Interviewer: What surface of the target does this binder cover?

Designer: A patch of helix and adjoining loop on ClpS, the ATP-dependent Clp protease adapter protein from Cyanobacteriota, where aromatic rings lie among acidic and other polar side chains. Every structure and outcome here is computed, and none is measured.

Interviewer: The target sequence is: MSVETIEKRSTTRKIAPRYRVLLHNDDFNTMEYVVETLLKTVSSLTQPQAVSIMMEAHNSGLALVITCAQEHAEFYCETLNNHGLTSTIEPEE

The starting minibinder, 86 residues long, is: STPEERLAAAVEDGVQYIEYAVKKGLDLEAAGLELIKNMTPDEAREFARAFFVALKKRIPENLAEFNELERIVFEEIDEMERRARQ

Here is the predicted structure of the unmutated complex.
């Protein structure tokens, strides 16, 4: 019995999985450099948000930068790592 | 920051992402629609007008693909606007 298959035939949109972009603690870069790099890479962040993310990574070891589609998250992650920060992604659920 | 500064930042972020998507061979339709999905129709229209000018200037060799993406994105914005008016 395939009730779920029948239920979904009216939807035209794909559901894309969302991914978290994470920033890890960084003992090698200045706080200013981390904030500047976040603002340049993820333009949707405000300066207070970037400062908060940097502080959380420093204090707790890990901070959420942004949640977005997988391919966009991979771009952000690769770009942050290319600038010398430590970033990973994980599925939201 | 001013609304103009926020728009310019959003445009540059979007252009960098689409450039990445081209280099990686990603689905450009999906990438373009991702950029506007959390915007109001008015925000998306303002963004898209500036974004496609900047994109075509940055990567002129993909003009045909970007003309098609532009059509798709503006069609989606029109649909978003129709839904918002219901």
């Amino acid at each position: 019995m395939s009730v779920e298959t029948i239920e979904k035939r009216s939807t035209t949109r794909k559901i894309a999985p969302r991914y978290r972009v994470l920033l890890h603690n960084d003992d090698f870069n200045t706080m200013e450099y981390v904030v500047e790099t976040l603002l340049k890479t993820v333009s949707s962040l405000t300066q207070p948000q970037a400062v908060s993310i940097m502080m959380e990574a420093h204090n707790s070891g890990l901070a959420l930068v942004i949640t977005c589609a997988q391919e966009h998250a991979e771009f952000y992650c690769e770009t942050l790592n290319n600038h010398g920060l430590t970033s990973t992604i994980e599925p939201e659920e | 920051s001013t609304p103009e500064e926020r728009l310019a930042a959003a445009v540059e972020d979007g252009v960098q992402y689409i450039e990445y998507a081209v280099k990686k061979g990603l689905d450009l339709e999906a990438a373009g629609l991702e950029l506007i999905k959390n915007m109001t129709p008015d925000e998306a229209r303002e963004f898209a007008r500036a974004f496609f000018v900047a994109l075509k200037k940055r990567i002129p060799e993909n003009l045909a693909e970007f003309n098609e993406l532009e059509r798709i994105v503006f069609e989606e914005i029109d649909e978003m606007e129709r839904r918002a008016r219901q």

How do they meet?

Designer: Mostly through the binder's first helix. Its D13 hydrogen-bonds to target S43 and Y76, its Y17 lies against target E71, H72 and F75, and its Y20 rests on that same F75. Each variant alters the parent, meaning the best binder so far.

Interviewer: Is Y20W+K37Y predicted to improve on the starting design?

Designer: Yes, and it becomes the parent. W20 keeps tyrosine's contact with target F75 and extends to E74, while binder position 37, on the second helix, has no stable contact before or after. The binder shifts, and its D13 and E34 gain hydrogen bonds to target H72. The larger ring plausibly helps, but this pair cannot isolate its effect.

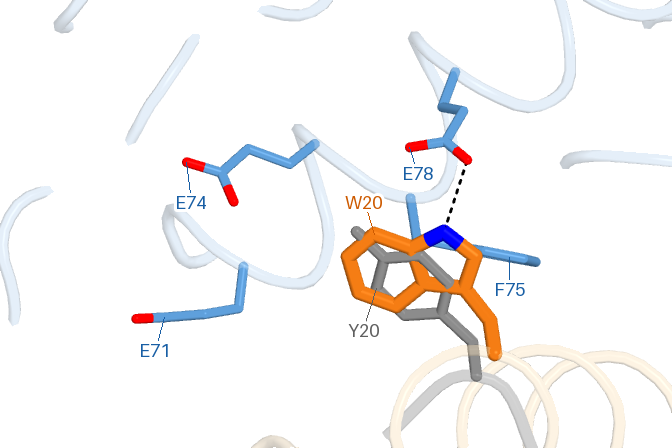
Y20W beside target E71, E74, F75 and E78, with the old side chain gray, the new one orange and target residues blue. Throughout, dashed lines are the polar contacts of just the one model drawn; the text counts only contacts that most of the models share.

Interviewer: Would dropping L35T mean missing a better binder?

Designer: No, predicted binding declines. On the binder's second helix, L35 only grazes target H72, and threonine has no lasting contact. That small loss explains little, though a polar, beta-branched residue may support the helix less well.

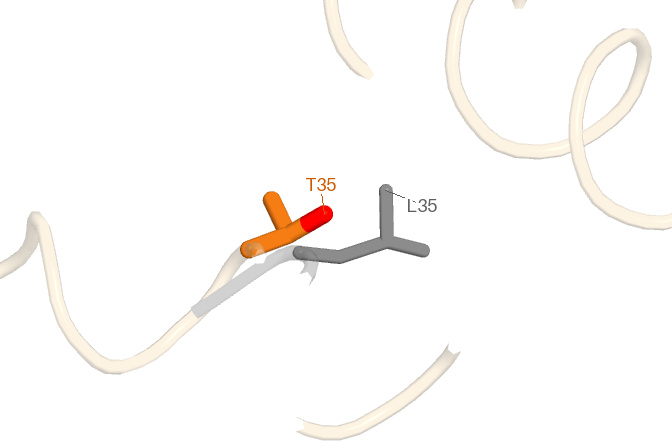
L35T, with the old binder laid onto the new pose and no target residue close enough to draw.

Interviewer: Is Y37T+R83M expected to enhance or reduce affinity?

Designer: It is expected to do neither, so the parent stays. Binder position 37 still has no stable partner. On the fourth helix, R83 brushes target T12, whereas methionine lies against target R9. Binder L26 and E34 lose their packing on target E71 and H72, perhaps offsetting that gain.

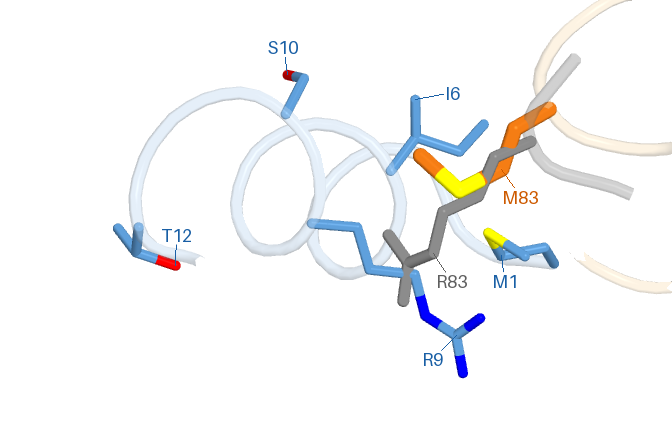
R83M near target R9, S10 and T12.

Interviewer: Following D13E, how does the binder compare with the parent?

Designer: It is predicted to bind better, and D13E is carried forward. Aspartate already hydrogen-bonds to target H72, Y76 and the S43 backbone. Glutamate keeps those bonds and adds another to S43, probably because its extra carbon gives the carboxylate more reach. As the binder resettles, its Q16 meets target F75 and its W20 meets target E71.

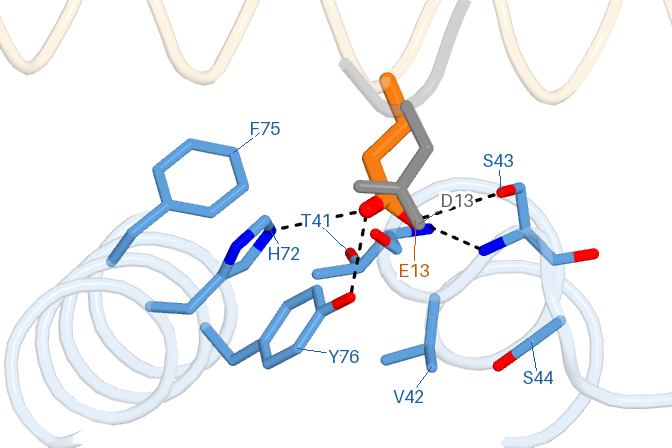
D13E among target S43, H72, F75 and Y76.

Interviewer: Is A9N predicted to be an improvement?

Designer: No, it comes out roughly equal, and alanine stays. Both side chains only skim target S43 from the first helix, so asparagine's amide apparently finds little to do.

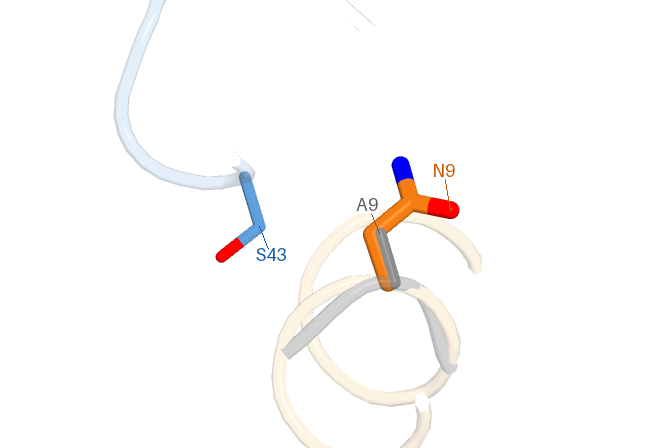
A9N beside target S43, with the old binder laid onto the new pose.

Interviewer: If I leave out E13H+Y17M, do I miss a better binder?

Designer: No, predicted binding falls sharply. The parent's E13 bonds to target S43, H72 and Y76, and its Y17 covers target E71, H72 and F75. The variant cannot be placed reliably, so its contacts are unknown. Losing the carboxylate, the tyrosine ring or both could be responsible.

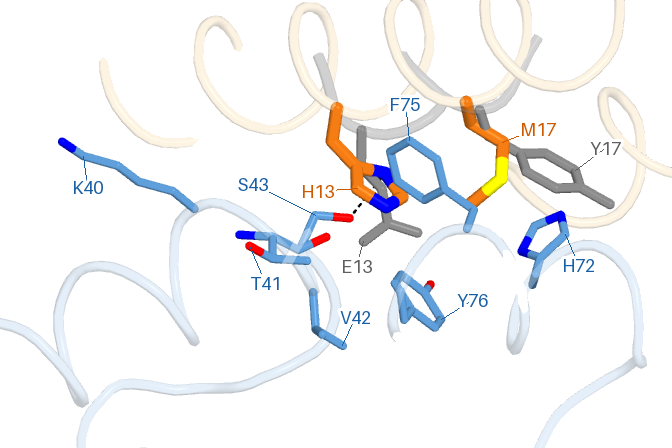
E13H+Y17M with target S43, H72, F75 and Y76.

Interviewer: Should A9L+E13W raise or lower affinity?

Designer: It is expected to lower it greatly, and no dependable binding arrangement emerges. Binder A9 hardly reaches target S43, whereas E13 holds several hydrogen bonds. That makes E13W the likelier cause, although the pair leaves it open.

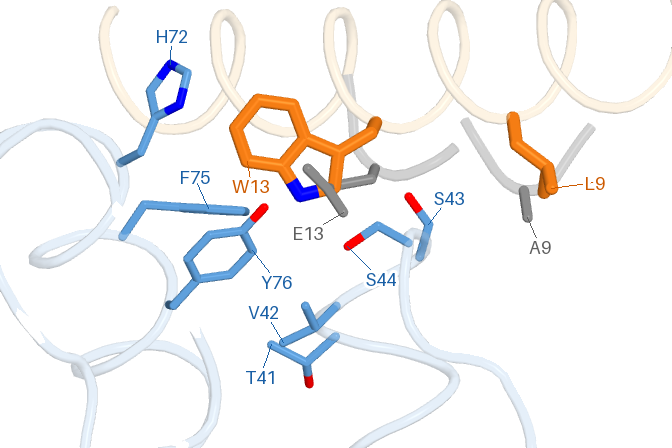
A9L+E13W near target S43, S44, H72 and Y76.

Interviewer: How does E13W alone compare with the parent?

Designer: Its predicted binding is far worse, again with uncertain placement, so this substitution does harm without A9L. A bulky indole cannot accept hydrogen bonds as a carboxylate does, which probably makes it a poor partner for target S43, H72 and Y76.

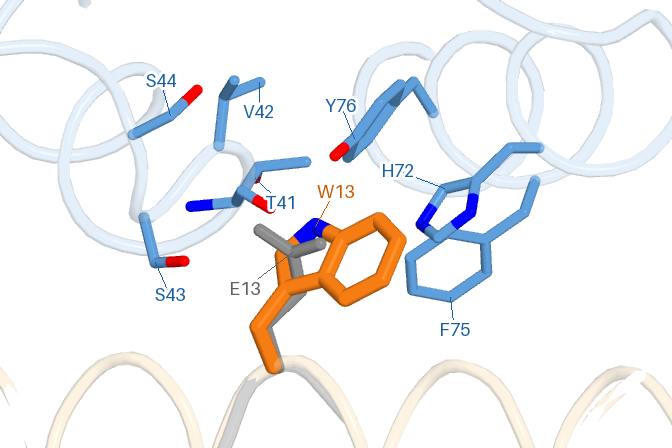
E13W laid onto the earlier design's pose, beside target S43, H72 and Y76.

Interviewer: Does W20L improve on the parent in the predictions?

Designer: No, it is a large step backward. The parent's W20 spans target E71, E74 and F75 and hydrogen-bonds to E78. Leucine keeps only F75, and binder K24 loses its salt bridge to target E78. New contacts from the second helix to target R18 and A69 do not compensate, and hydrophobicity alone seems insufficient at position 20.

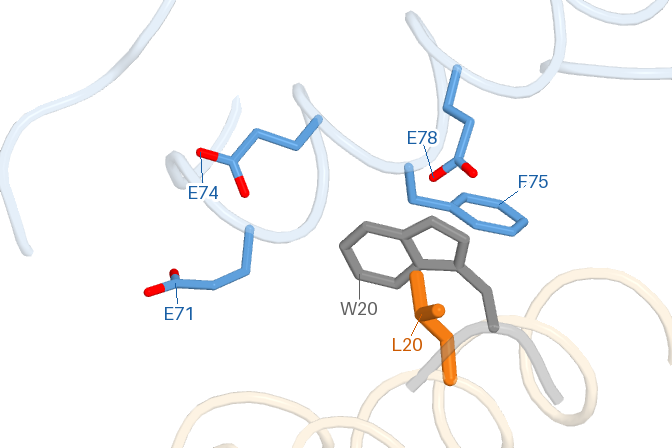
W20L facing target E71, E74, F75 and E78.

Interviewer: Would setting E34N aside cost me a better binder?

Designer: No, modelled binding weakens. From the second helix, E34 packs against target H72 and hydrogen-bonds to it. Asparagine bonds to target R9 instead, in a shifted pose. The longer, charged side chain seems to suit the histidine better.

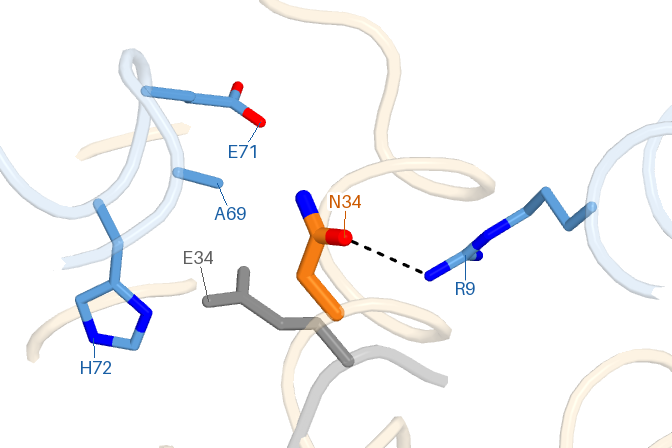
E34N with target R9, A69, E71 and H72.

Interviewer: Is W20Q+Y37R expected to strengthen or weaken binding?

Designer: It is expected to weaken it severely. In this parent, Y37 lies against target R13 and hydrogen-bonds to it, while W20 covers the area around target F75. The variant has no trustworthy pose. Arginine might repel R13, and glutamine gives up a broad ring, but the two effects are entangled.

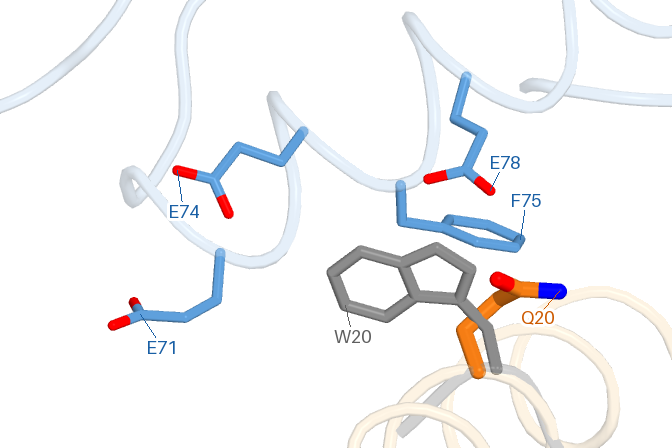
W20Q laid onto the earlier design's pose, near target E71, E74, F75 and E78.

Interviewer: With W20V, how does binding compare?

Designer: It is predicted to be far worse. Valine touches target F75 but loses E71, E74 and the bond to E78, presumably because it is too short. Binder E34 gains a hydrogen bond to the target's A69 backbone, which does not rescue it.

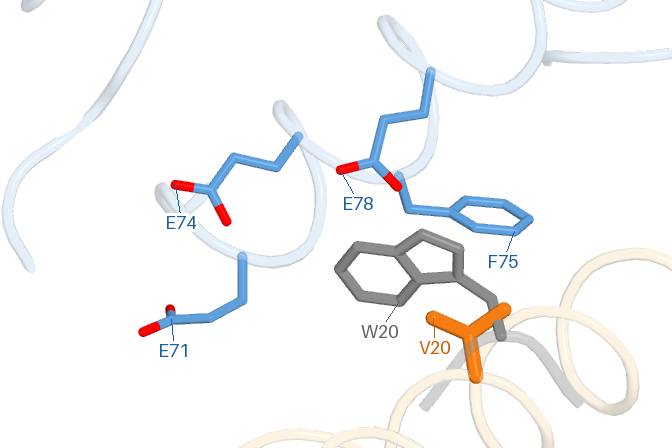
W20V beside target E71, E74, F75 and E78.

Interviewer: Is W20Q by itself a predicted improvement?

Designer: No, it is a major setback even without Y37R, and its position on the target is unresolved. Glutamine could in principle donate a hydrogen bond to target E78, as tryptophan does, so the ring's packing probably matters too.

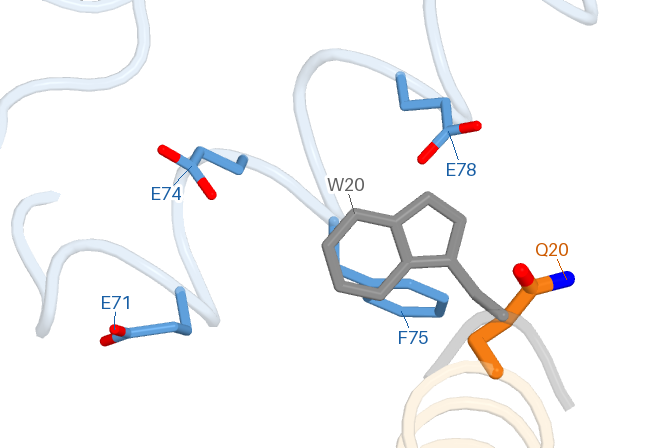
W20Q with target E71, E74, F75 and E78.

Interviewer: Would dropping A31L mean missing a better binder?

Designer: Yes, it is predicted to bind better, and it becomes the parent. Alanine on the second helix has no consistent target contact, but leucine reaches target E71 as the pose adjusts. It likely adds nonpolar packing along that glutamate's carbon chain.

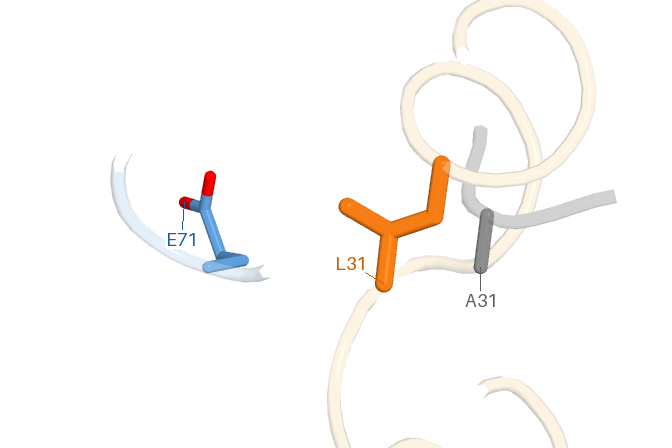
A31L beside target E71.

Interviewer: Is W20Y expected to enhance or reduce affinity?

Designer: It is expected to reduce it. Restoring the original tyrosine keeps target F75 but gives up E71, E74 and the hydrogen bond to E78. This isolates tryptophan's advantage, while the milder loss than with leucine or valine suggests that a smaller aromatic ring does part of the job.

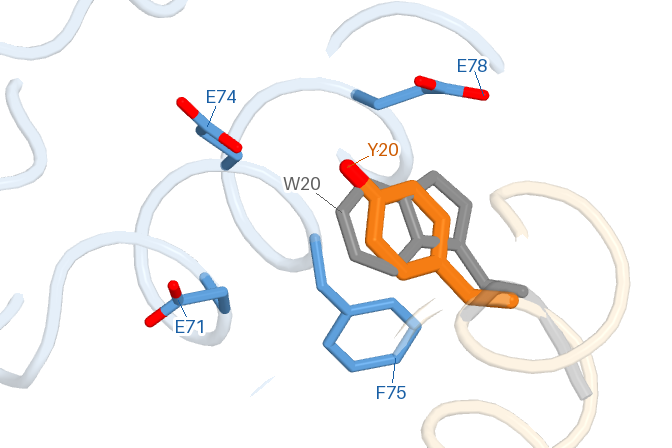
W20Y facing target E71, E74, F75 and E78.

Interviewer: How does W20Y+E34K compare with the parent?

Designer: Its computed binding is far worse. Tyrosine rests on target F75 and E78, and lysine loses the glutamate's contacts with target A69 and H72. Binder Y17 also loses target E71 and its bond to the H72 backbone. Since W20Y alone costs less, E34K appears to add harm, plausibly by replacing a hydrogen-bond acceptor with a positive charge.

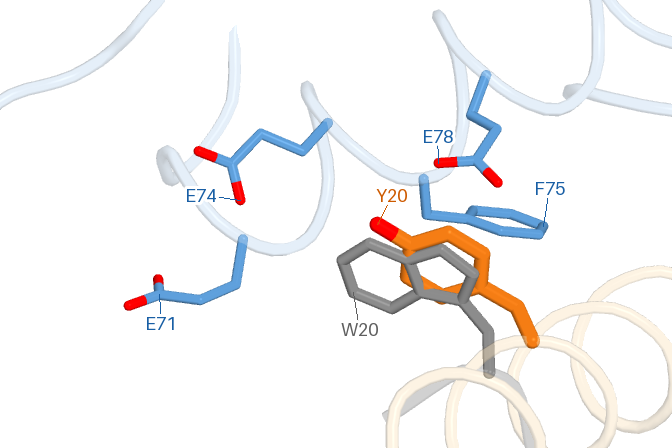
W20Y near target E71, E74, F75 and E78.

Interviewer: Is W20L+L26K predicted to be an improvement?

Designer: No, it falls far behind. In a binder loop, L26 just brushes target E71, whereas lysine packs there and forms a salt bridge. But L20 touches only target F75 and E78, and binder Y17 loses its bond to the target's H72 backbone. The new charge pair apparently cannot make up for the indole.

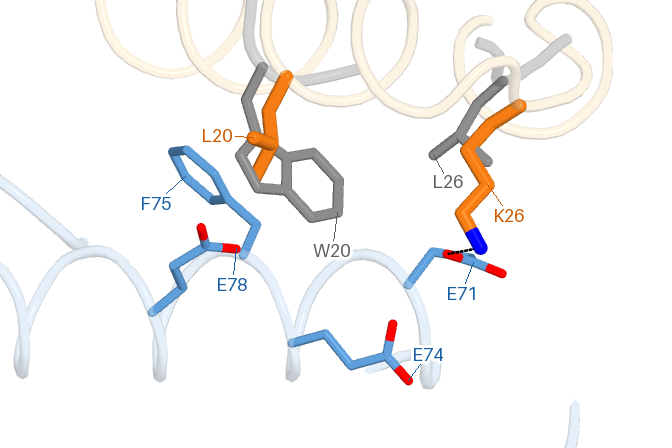
W20L+L26K with target E71, E74, F75 and E78.

Interviewer: If I leave out W20T, do I miss a better binder?

Designer: No, predicted binding drops steeply. With no reliable placement, there are no new contacts to explain it, but threonine is probably too small and polar to cover target E71, E74 and F75 as tryptophan does.

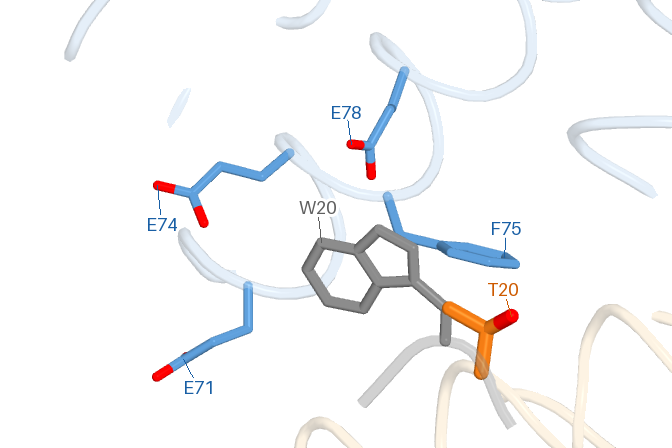
W20T beside target E71, E74, F75 and E78.

Interviewer: Which design comes out best overall?

Designer: The one carrying D13E+Y20W+A31L+K37Y. It is predicted to bind far better than the start, with a confidently modelled interface. Its sequence is: STPEERLAAAVEEGVQYIEWAVKKGLDLEALGLELIYNMTPDEAREFARAFFVALKKRIPENLAEFNELERIVFEEIDEMERRARQ

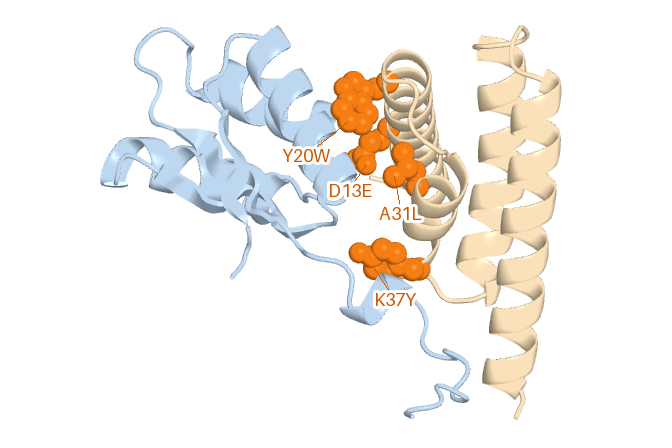
The final complex, with the target pale blue, the binder pale orange and side chains that differ from the start as orange spheres.

Interviewer: What does this target want from a binder?

Designer: The predictions favor two anchors on the binder's first helix. One is glutamate at 13, hydrogen-bonding to target S43, H72 and Y76. The other is tryptophan at 20, covering target E71, E74 and F75 and bonding to E78. Between them, binder Q16 and Y17 add packing on target F75, and further along binder K24 pairs with target E78.

On the second helix, they favor leucine at 31 against target E71, glutamate at 34 bonding to target H72, and leucine over threonine at 35. Binder Y37 rests on target R13, though its own benefit is unproven, and positions 9 and 83 seem more tolerant. They argue against a bulky ring at 13, a smaller side chain at 20, and losing the carboxylate at 34.